# Fitting a minibinder to ribosomal protein bL9

The binder covers a broad surface of large ribosomal subunit protein bL9 from Pseudomonadota. This surface takes in one face of a long helix and nearby loops and strands, where lysines and arginines lie among hydrophobic patches.

Target sequence: MQIILLERIEKLGTIGDEVTVKDGYARNYLLPNKKALRANDANRKIFEANRARIEAENAARREEAQSEASNVDGKEVVLIRAASNAGHLYGSVSVRDITDGLVAQGCKVSKAMIVLERPIKTIGVFDVRVALHPEVAVTVKANVARSPDEAELQSKGVNVIDAMFETETGGFTEAYDPNAEPGEIPADLLEEGTAEAEA

Starting binder, 80 residues with three helices: SEYADMLADKMEEDLTPEEIDAPYNEWFNKLSGRADELFTPDSSDEEFAEYMEIVKEMSMLHFQREQWMDAYEAEQEANQ

Predicted starting complex, target first:
């Protein structure tokens, strides 16, 4: 299928290029998402009437997303929530909570930009992806704690669940992995402790 | 981005792919139809601005669905 590109697509072309692609790629992705037009005389007229606008808008939106990415990347949202001694929240942390925390820090984000597949149900520091544009994504931290002091400890990499259950003999703080993905827990500690959770 | 925000809310529910796809397809098709009305050789500046906002929202809807589906599939594989 021959198409007219409405945006730059890596390995394929730039705005206004007429290219041939597999029919499935055009019908299931490019055309439905308005990333291209079918290459016919009517669509060439629509494109040429709007070429300057399309070029200017695409450049402006990408630049805006990249500029905002510099502002958002590495931000931390501190969320104080009631939780059990095992670190289970009585509620959860949602996309809305993270969005509101970022907006309060002057970030230009919406709920749609937050990649959070499941609500956070435990205390901890979680890496959350923020997609400012489909091609521009950054990472923020959701620091969910029972108090501001606990949040500060978690920001420094201290496992506050293990620290609370240990008499500071130093055994379990190494089980905390600040690089762990949400929901991934070292075998010696799940967020609630397997022995306690099984009870 | 109204529909993208509503889809993000639904993705926090414990839903199946079919339950996510129903609102996704409804909202995407509505946006697609409106975009086709606005993108003409004679589009005003206001019409073109609305078109571009709609295309942005459609792109975010598609991205969210793709991300959600990838996470759902990974979870299903981990739970077998």
């Amino acid at each position: 299928m021959q198409i007219i590109l409405l945006e730059r697509i890596e390995k394929l072309g730039t705005i206004g290029d007429e290219v041939t692609v597999k029919d499935g790629y055009a019908r299931n992705y490019l055309l439905p998402n308005k990333k291209a037009l079918r290459a016919n005389d009517a669509n060439r007229k629509i494109f040429e009437a709007n070429r300057a606008r399309i070029e200017a808008e695409n450049a402006a939106r990408r630049e805006e997303a990249q500029s905002e990415a510099s502002n958002v990347d590495g931000k931390e949202v501190v969320l104080i929530r009631a939780a059990s001694n095992a670190g289970h929240l009585y509620g959860s942390v949602s996309v809305r909570d993270i969005t509101d925390g970022l907006v309060a820090q002057g970030c230009k984000v919406s709920k749609a930009m937050i990649v959070l597949e499941r609500p956070i149900k435990t205390i901890g520091v979680f890496d959350v992806r923020v997609a400012l544009h489909p091609e521009v994504a950054v990472t923020v931290k959701a620091n969910v704690a029972r108090s501001p002091d606990e949040a500060e400890l978690q920001s420094k990499g201290v496992n506050v669940i293990d620290a609370m259950f240990e008499t500071e003999t130093g055994g379990f703080t190494e089980a905390y992995d600040p690089n762990a993905e949400p929901g991934e827990i070292p075998a010696d500690l799940l967020e609630e402790g397997t022995a306690e959770a099984e009870a | 981005s109204e529909y993208a925000d509503m889809l993000a809310d639904k993705m926090e529910e414990d839903l199946t792919p079919e339950e996510i796809d129903a609102p996704y397809n409804e909202w995407f098709n509505k946006l697609s139809g409106r975009a086709d009305e606005l993108f003409t050789p004679d589009s005003s500046d206001e019409e073109f601005a609305e078109y571009m906002e709609i295309v942005k929202e459609m792109s975010m809807l598609h991205f969210q669905r793709e991300q959600w589906m990838d996470a759902y599939e990974a979870e299903q594989e981990a739970n077998q």

All structures here are predicted, and each binding outcome is computed from the modelled interface rather than measured. Changes are always in the binder, and target residues are labelled as such.

## Variant 1

What does D45->W in helix 3 do?

Prediction: The variant is expected to bind far worse than the starting design. D45 forms a salt bridge with target R53. Tryptophan still rests against that arginine but has no charge, suggesting that contact alone cannot replace the ion pair.

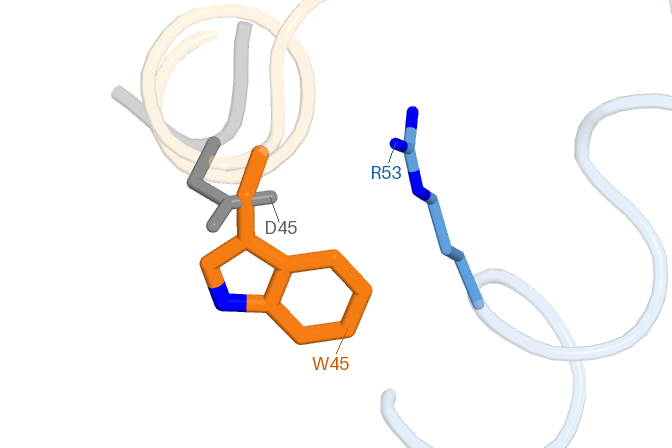
D45->W beside target R53, with the old side chain gray, the new one orange and target residues blue. Each close-up shows one of several predicted models, with close polar atoms joined by dashes; some don't hold up in repeat predictions, and the text doesn't count them.

## Variant 2

How does F48->Y in helix 3 fare?

Prediction: Modelled binding is far worse than for the start, still the running best. F48 lies against target N50, R53 and I54. Tyrosine adds only a hydroxyl, which may be costly to bury, but the variant cannot be placed reliably, so its contacts are unknown.

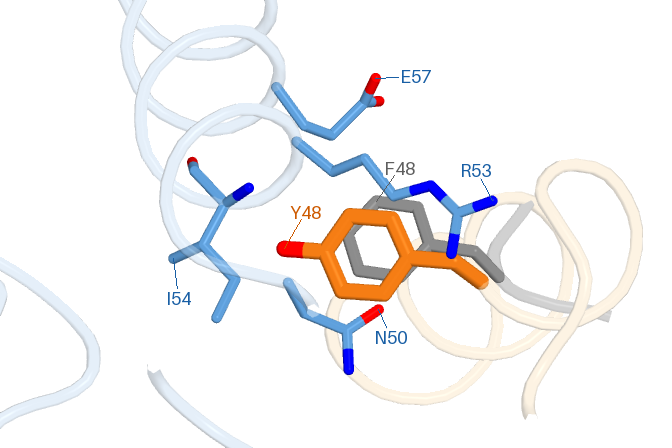
F48->Y near target N50, R53 and I54, with the variant laid onto the earlier design's pose.

## Variant 3

What follows from M58->R in helix 3?

Prediction: This variant is predicted to bind far worse. M58 sits against target K34, so arginine would bring two positive charges together. Repulsion is plausible, although no dependable arrangement of the complex emerges to confirm it.

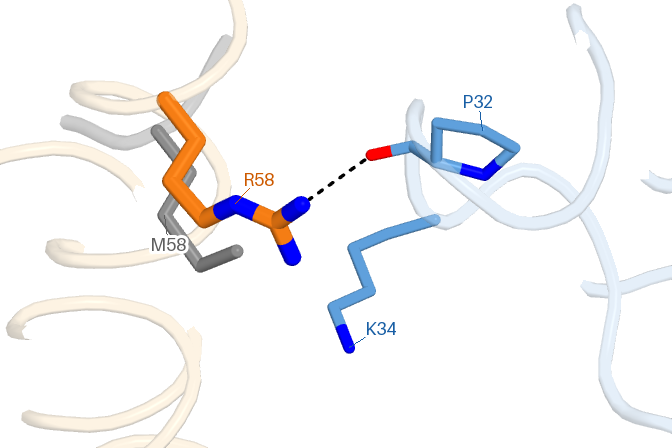
M58->R with target P32 and K34.

## Variant 4

What happens with S59->P and F63->H, both in helix 3?

Prediction: Together they are predicted to bind worse. Position 59 only grazes the target either way, while histidine loses the hydrophobic contacts of F63 with target V115 and A131. Helix 1 also loses hydrogen bonds to target V95 and A112. Proline may distort helix 3, so either change could be responsible.

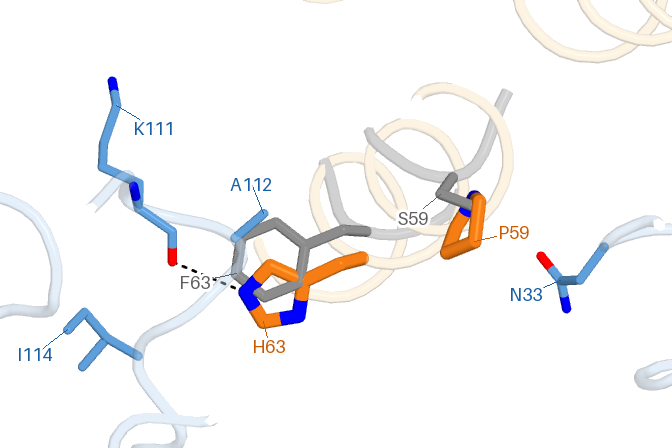
S59->P and F63->H with target N33, K111, A112 and I114, the old binder laid onto the new pose.

## Variant 5

How does S59->D compare?

Prediction: It is predicted to bind better and becomes the running best. Where serine scarcely reaches the target, aspartate forms salt bridges with target K35 and R61. These apparently outweigh both the nearby negative charge of target E7 and losses elsewhere, including the bridge from binder E53 to target R61.

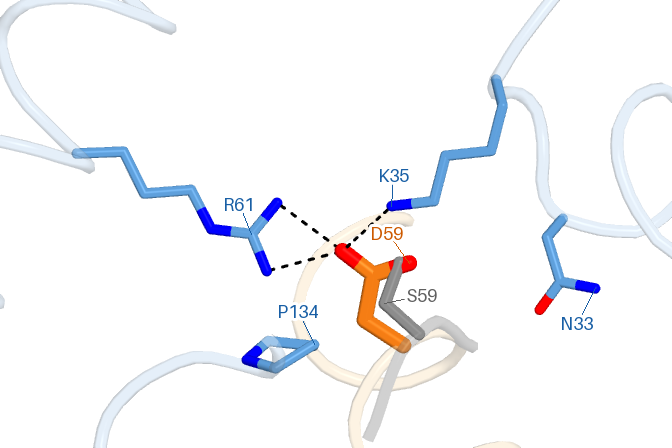
S59->D among target N33, K35, R61 and P134.

## Variant 6

What about F28->W in helix 2, with D59->S and F63->Y?

Prediction: Computed binding is worse than for the running best. Both new rings keep the old partners: target P32 and N33 for W28, and target V115 and A131 for Y63. Serine gives up the salt bridges of D59, which probably contributes, given variant 5. The rings' own effects remain unresolved.

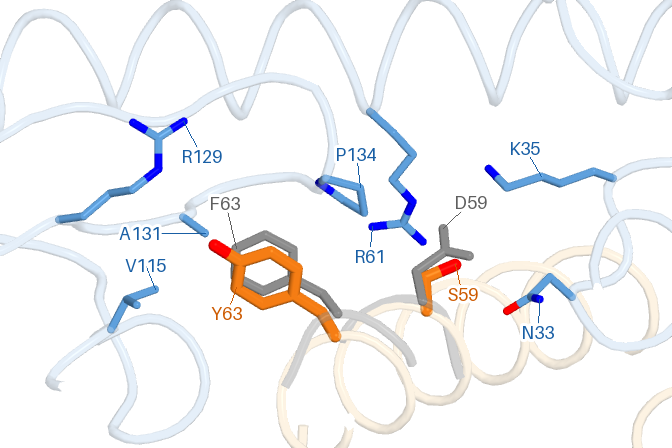
D59->S and F63->Y with target residues including K35, R61, V115 and A131.

## Variant 7

What comes of combining D5->G, T40->V and M60->K?

Prediction: The combination is expected to bind worse. In helix 1, glycine loses the contacts of D5 with target K111 and A112. In helix 3, lysine loses those of M60 with target A112 and M113, nonpolar partners better suited to methionine. Either loss may matter. Loop position 40 keeps its hydrogen bond to target N50, made through the binder's backbone.

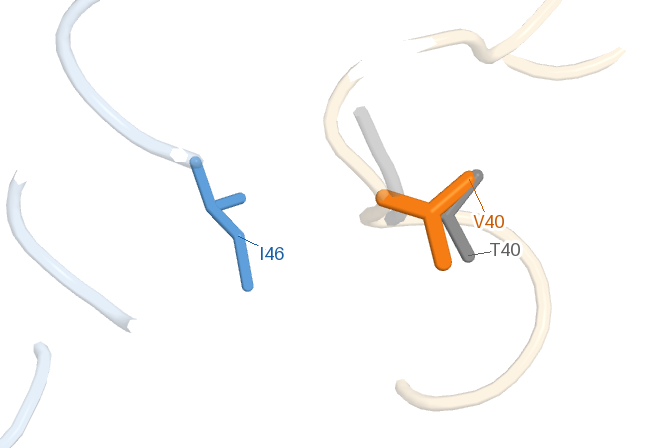
T40->V beside target I46.

## Variant 8

How do A4->V, D36->Y and Q67->F act together?

Prediction: They make predicted binding far worse. V4 in helix 1 settles against target K111 and A112, and F67 in helix 3 against target V115, L116 and E117. However, tyrosine removes the salt bridge from D36 in helix 2 to target K34, and binder D5 and H62 also lose contacts. The added packing seemingly fails to compensate.

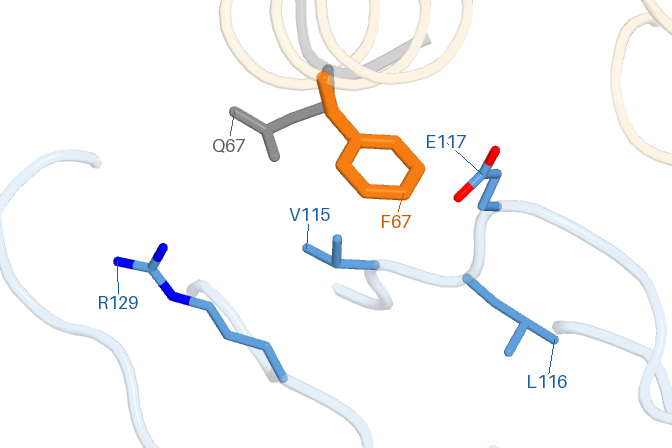
Q67->F with target V115, L116, E117 and R129.

## Variant 9

What is the effect of D9->E in helix 1 with H62->W in helix 3?

Prediction: The pair is predicted to bind worse. Glutamate keeps the charge of D9 but loses its salt bridge to target K111, perhaps because it is longer. Tryptophan meets target Y29 and N33, as histidine does. The bridge from binder E75 to target R118 also disappears, and neither change can be singled out.

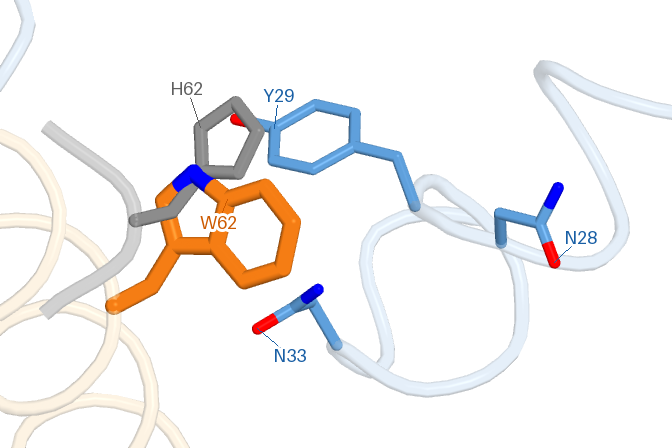
H62->W near target N28, Y29 and N33.

## Variant 10

Where do D36->E and V55->A lead?

Prediction: Modelled binding is far worse. Both positions face target K34. Glutamate only brushes the lysine with which D36 forms a salt bridge, while alanine in helix 3 maintains contact using a smaller side chain. The fit around this lysine may depend on size as well as charge.

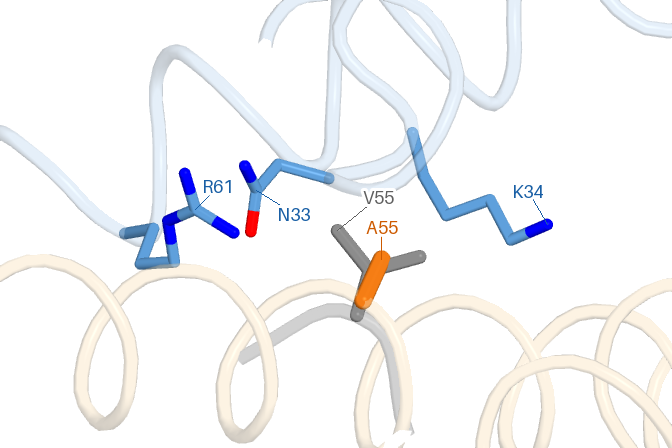
V55->A with target N33, K34 and R61.

## Variant 11

What does D5->E do alone?

Prediction: Binding is expected to be worse. Glutamate stays against target K111, but a backbone hydrogen bond to that lysine replaces the bond from D5 to the backbone of target A112. New salt bridges appear elsewhere, so the contacts do not clearly explain the decline.

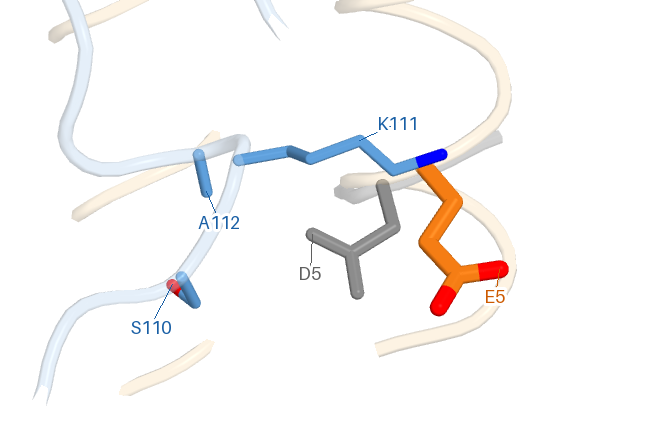
D5->E beside target S110, K111 and A112.

## Variant 12

What results from P41->V, M52->F and Q64->M?

Prediction: This variant is predicted to bind better, and all three changes join D59 in the running best. Loop residue V41 keeps contact with target I46 and adds target K45. In helix 3, F52 reaches beyond target E57 to target N58 and R61, while M64, like glutamine, touches target A112. Broader packing may explain the shared gain, which comes despite D5 losing its hydrogen bond.

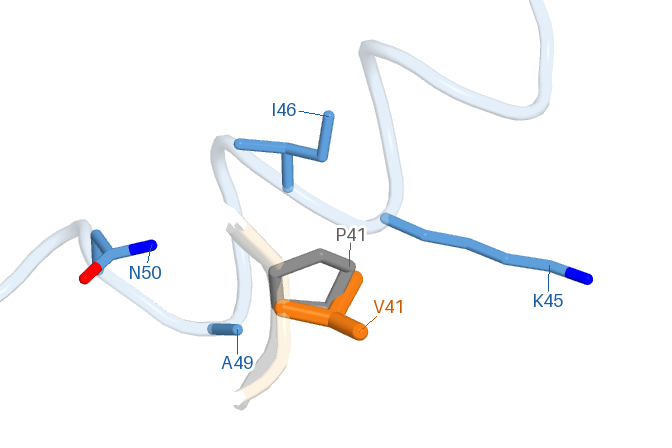
P41->V with target K45, I46, A49 and N50.

## Variant 13

How do E12->M in helix 1 and D14->E in the following loop fare?

Prediction: Computed binding is better, and both changes enter the running best. E12 only skims target S94 and V95, whereas methionine nestles against them and target L116, R118 and P119. D14 has no lasting contact, but the longer glutamate reaches target P119 and forms a salt bridge with target K121. Hydrophobic burial and charge pairing may both contribute.

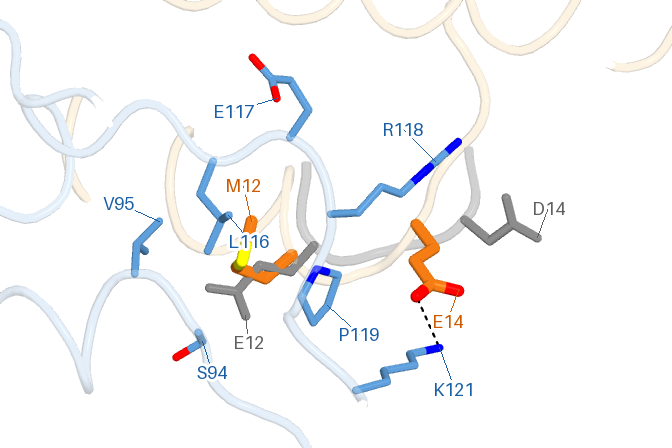
E12->M and D14->E with target residues including V95, L116, P119 and K121.

## Variant 14

What about M11->H in helix 1?

Prediction: It is predicted to bind far worse than the running best. M11 makes only glancing contact with target E117, while histidine hydrogen-bonds to target S92. Binder D9 switches its salt bridge from target K111 to target R96, and D5 loses its regained bond to target A112. This suggests an unfavorable shift of helix 1.

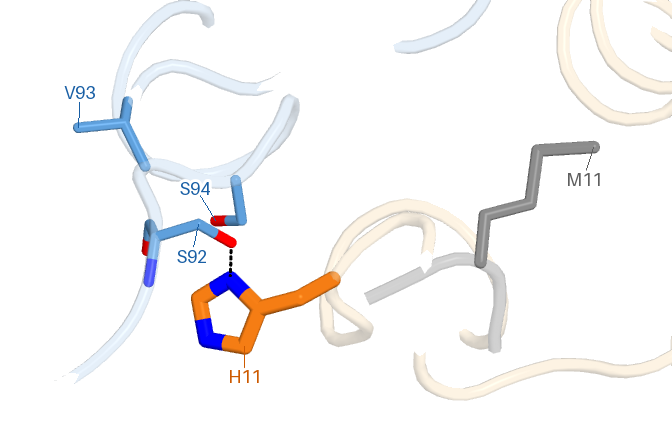
M11->H near target S92, V93 and S94, with the old binder laid onto the new pose.

## Variant 15

What happens with F48->E?

Prediction: Expected binding is far worse. A charged group replaces the ring lying across target N50, R53, I54 and E57, and the binder's placement becomes uncertain. Since tyrosine also fares poorly, this site appears to favor a wholly nonpolar side chain.

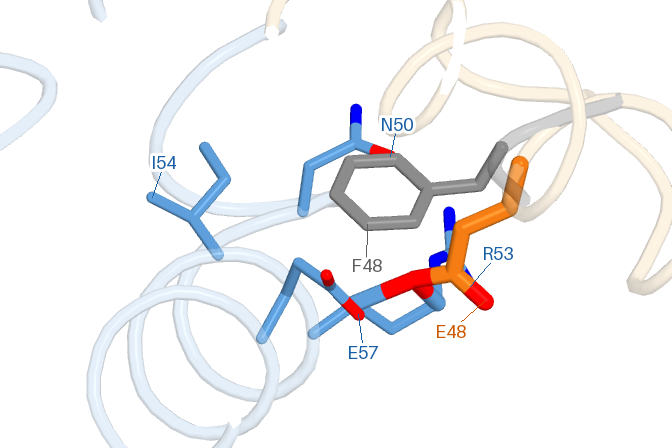
F48->E with target N50, R53, I54 and E57.

## What this target wants from a binder

The overall best design is variant 13, which is predicted to bind far better than the start and has a confidently modelled interface. It carries E12->M, D14->E, P41->V, M52->F, S59->D and Q64->M.

Final sequence: SEYADMLADKMMEELTPEEIDAPYNEWFNKLSGRADELFTVDSSDEEFAEYFEIVKEMDMLHFMREQWMDAYEAEQEANQ

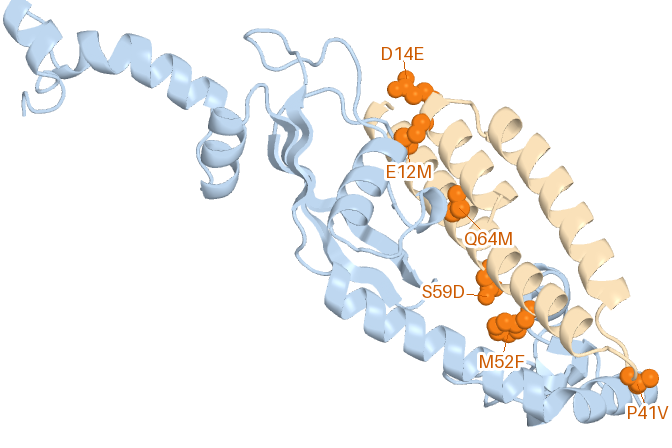
The whole final complex, with the target pale blue, the binder pale orange and side chains that differ from the start as orange spheres.

The predictions favor nonpolar contacts flanked by well-placed acids. Single changes give the clearest support: phenylalanine at binder position 48 against the target's long helix, methionine at 58 beside target K34, aspartate at 45 for target R53, and aspartate at 59 for target K35 and R61. Aspartate is also preferred over glutamate at position 5.

Grouped changes give less certain support to hydrophobic side chains at binder positions 12, 41, 52, 60, 63 and 64, short acids at 9 and 36, and a longer acid at 14.

The predictions discourage polar groups at position 48, positive charge at 58, histidine at 11, and trading the acid at 45 for an aromatic ring. They also caution against treating aspartate and glutamate as interchangeable, because an acid's reach appears to matter along with its charge.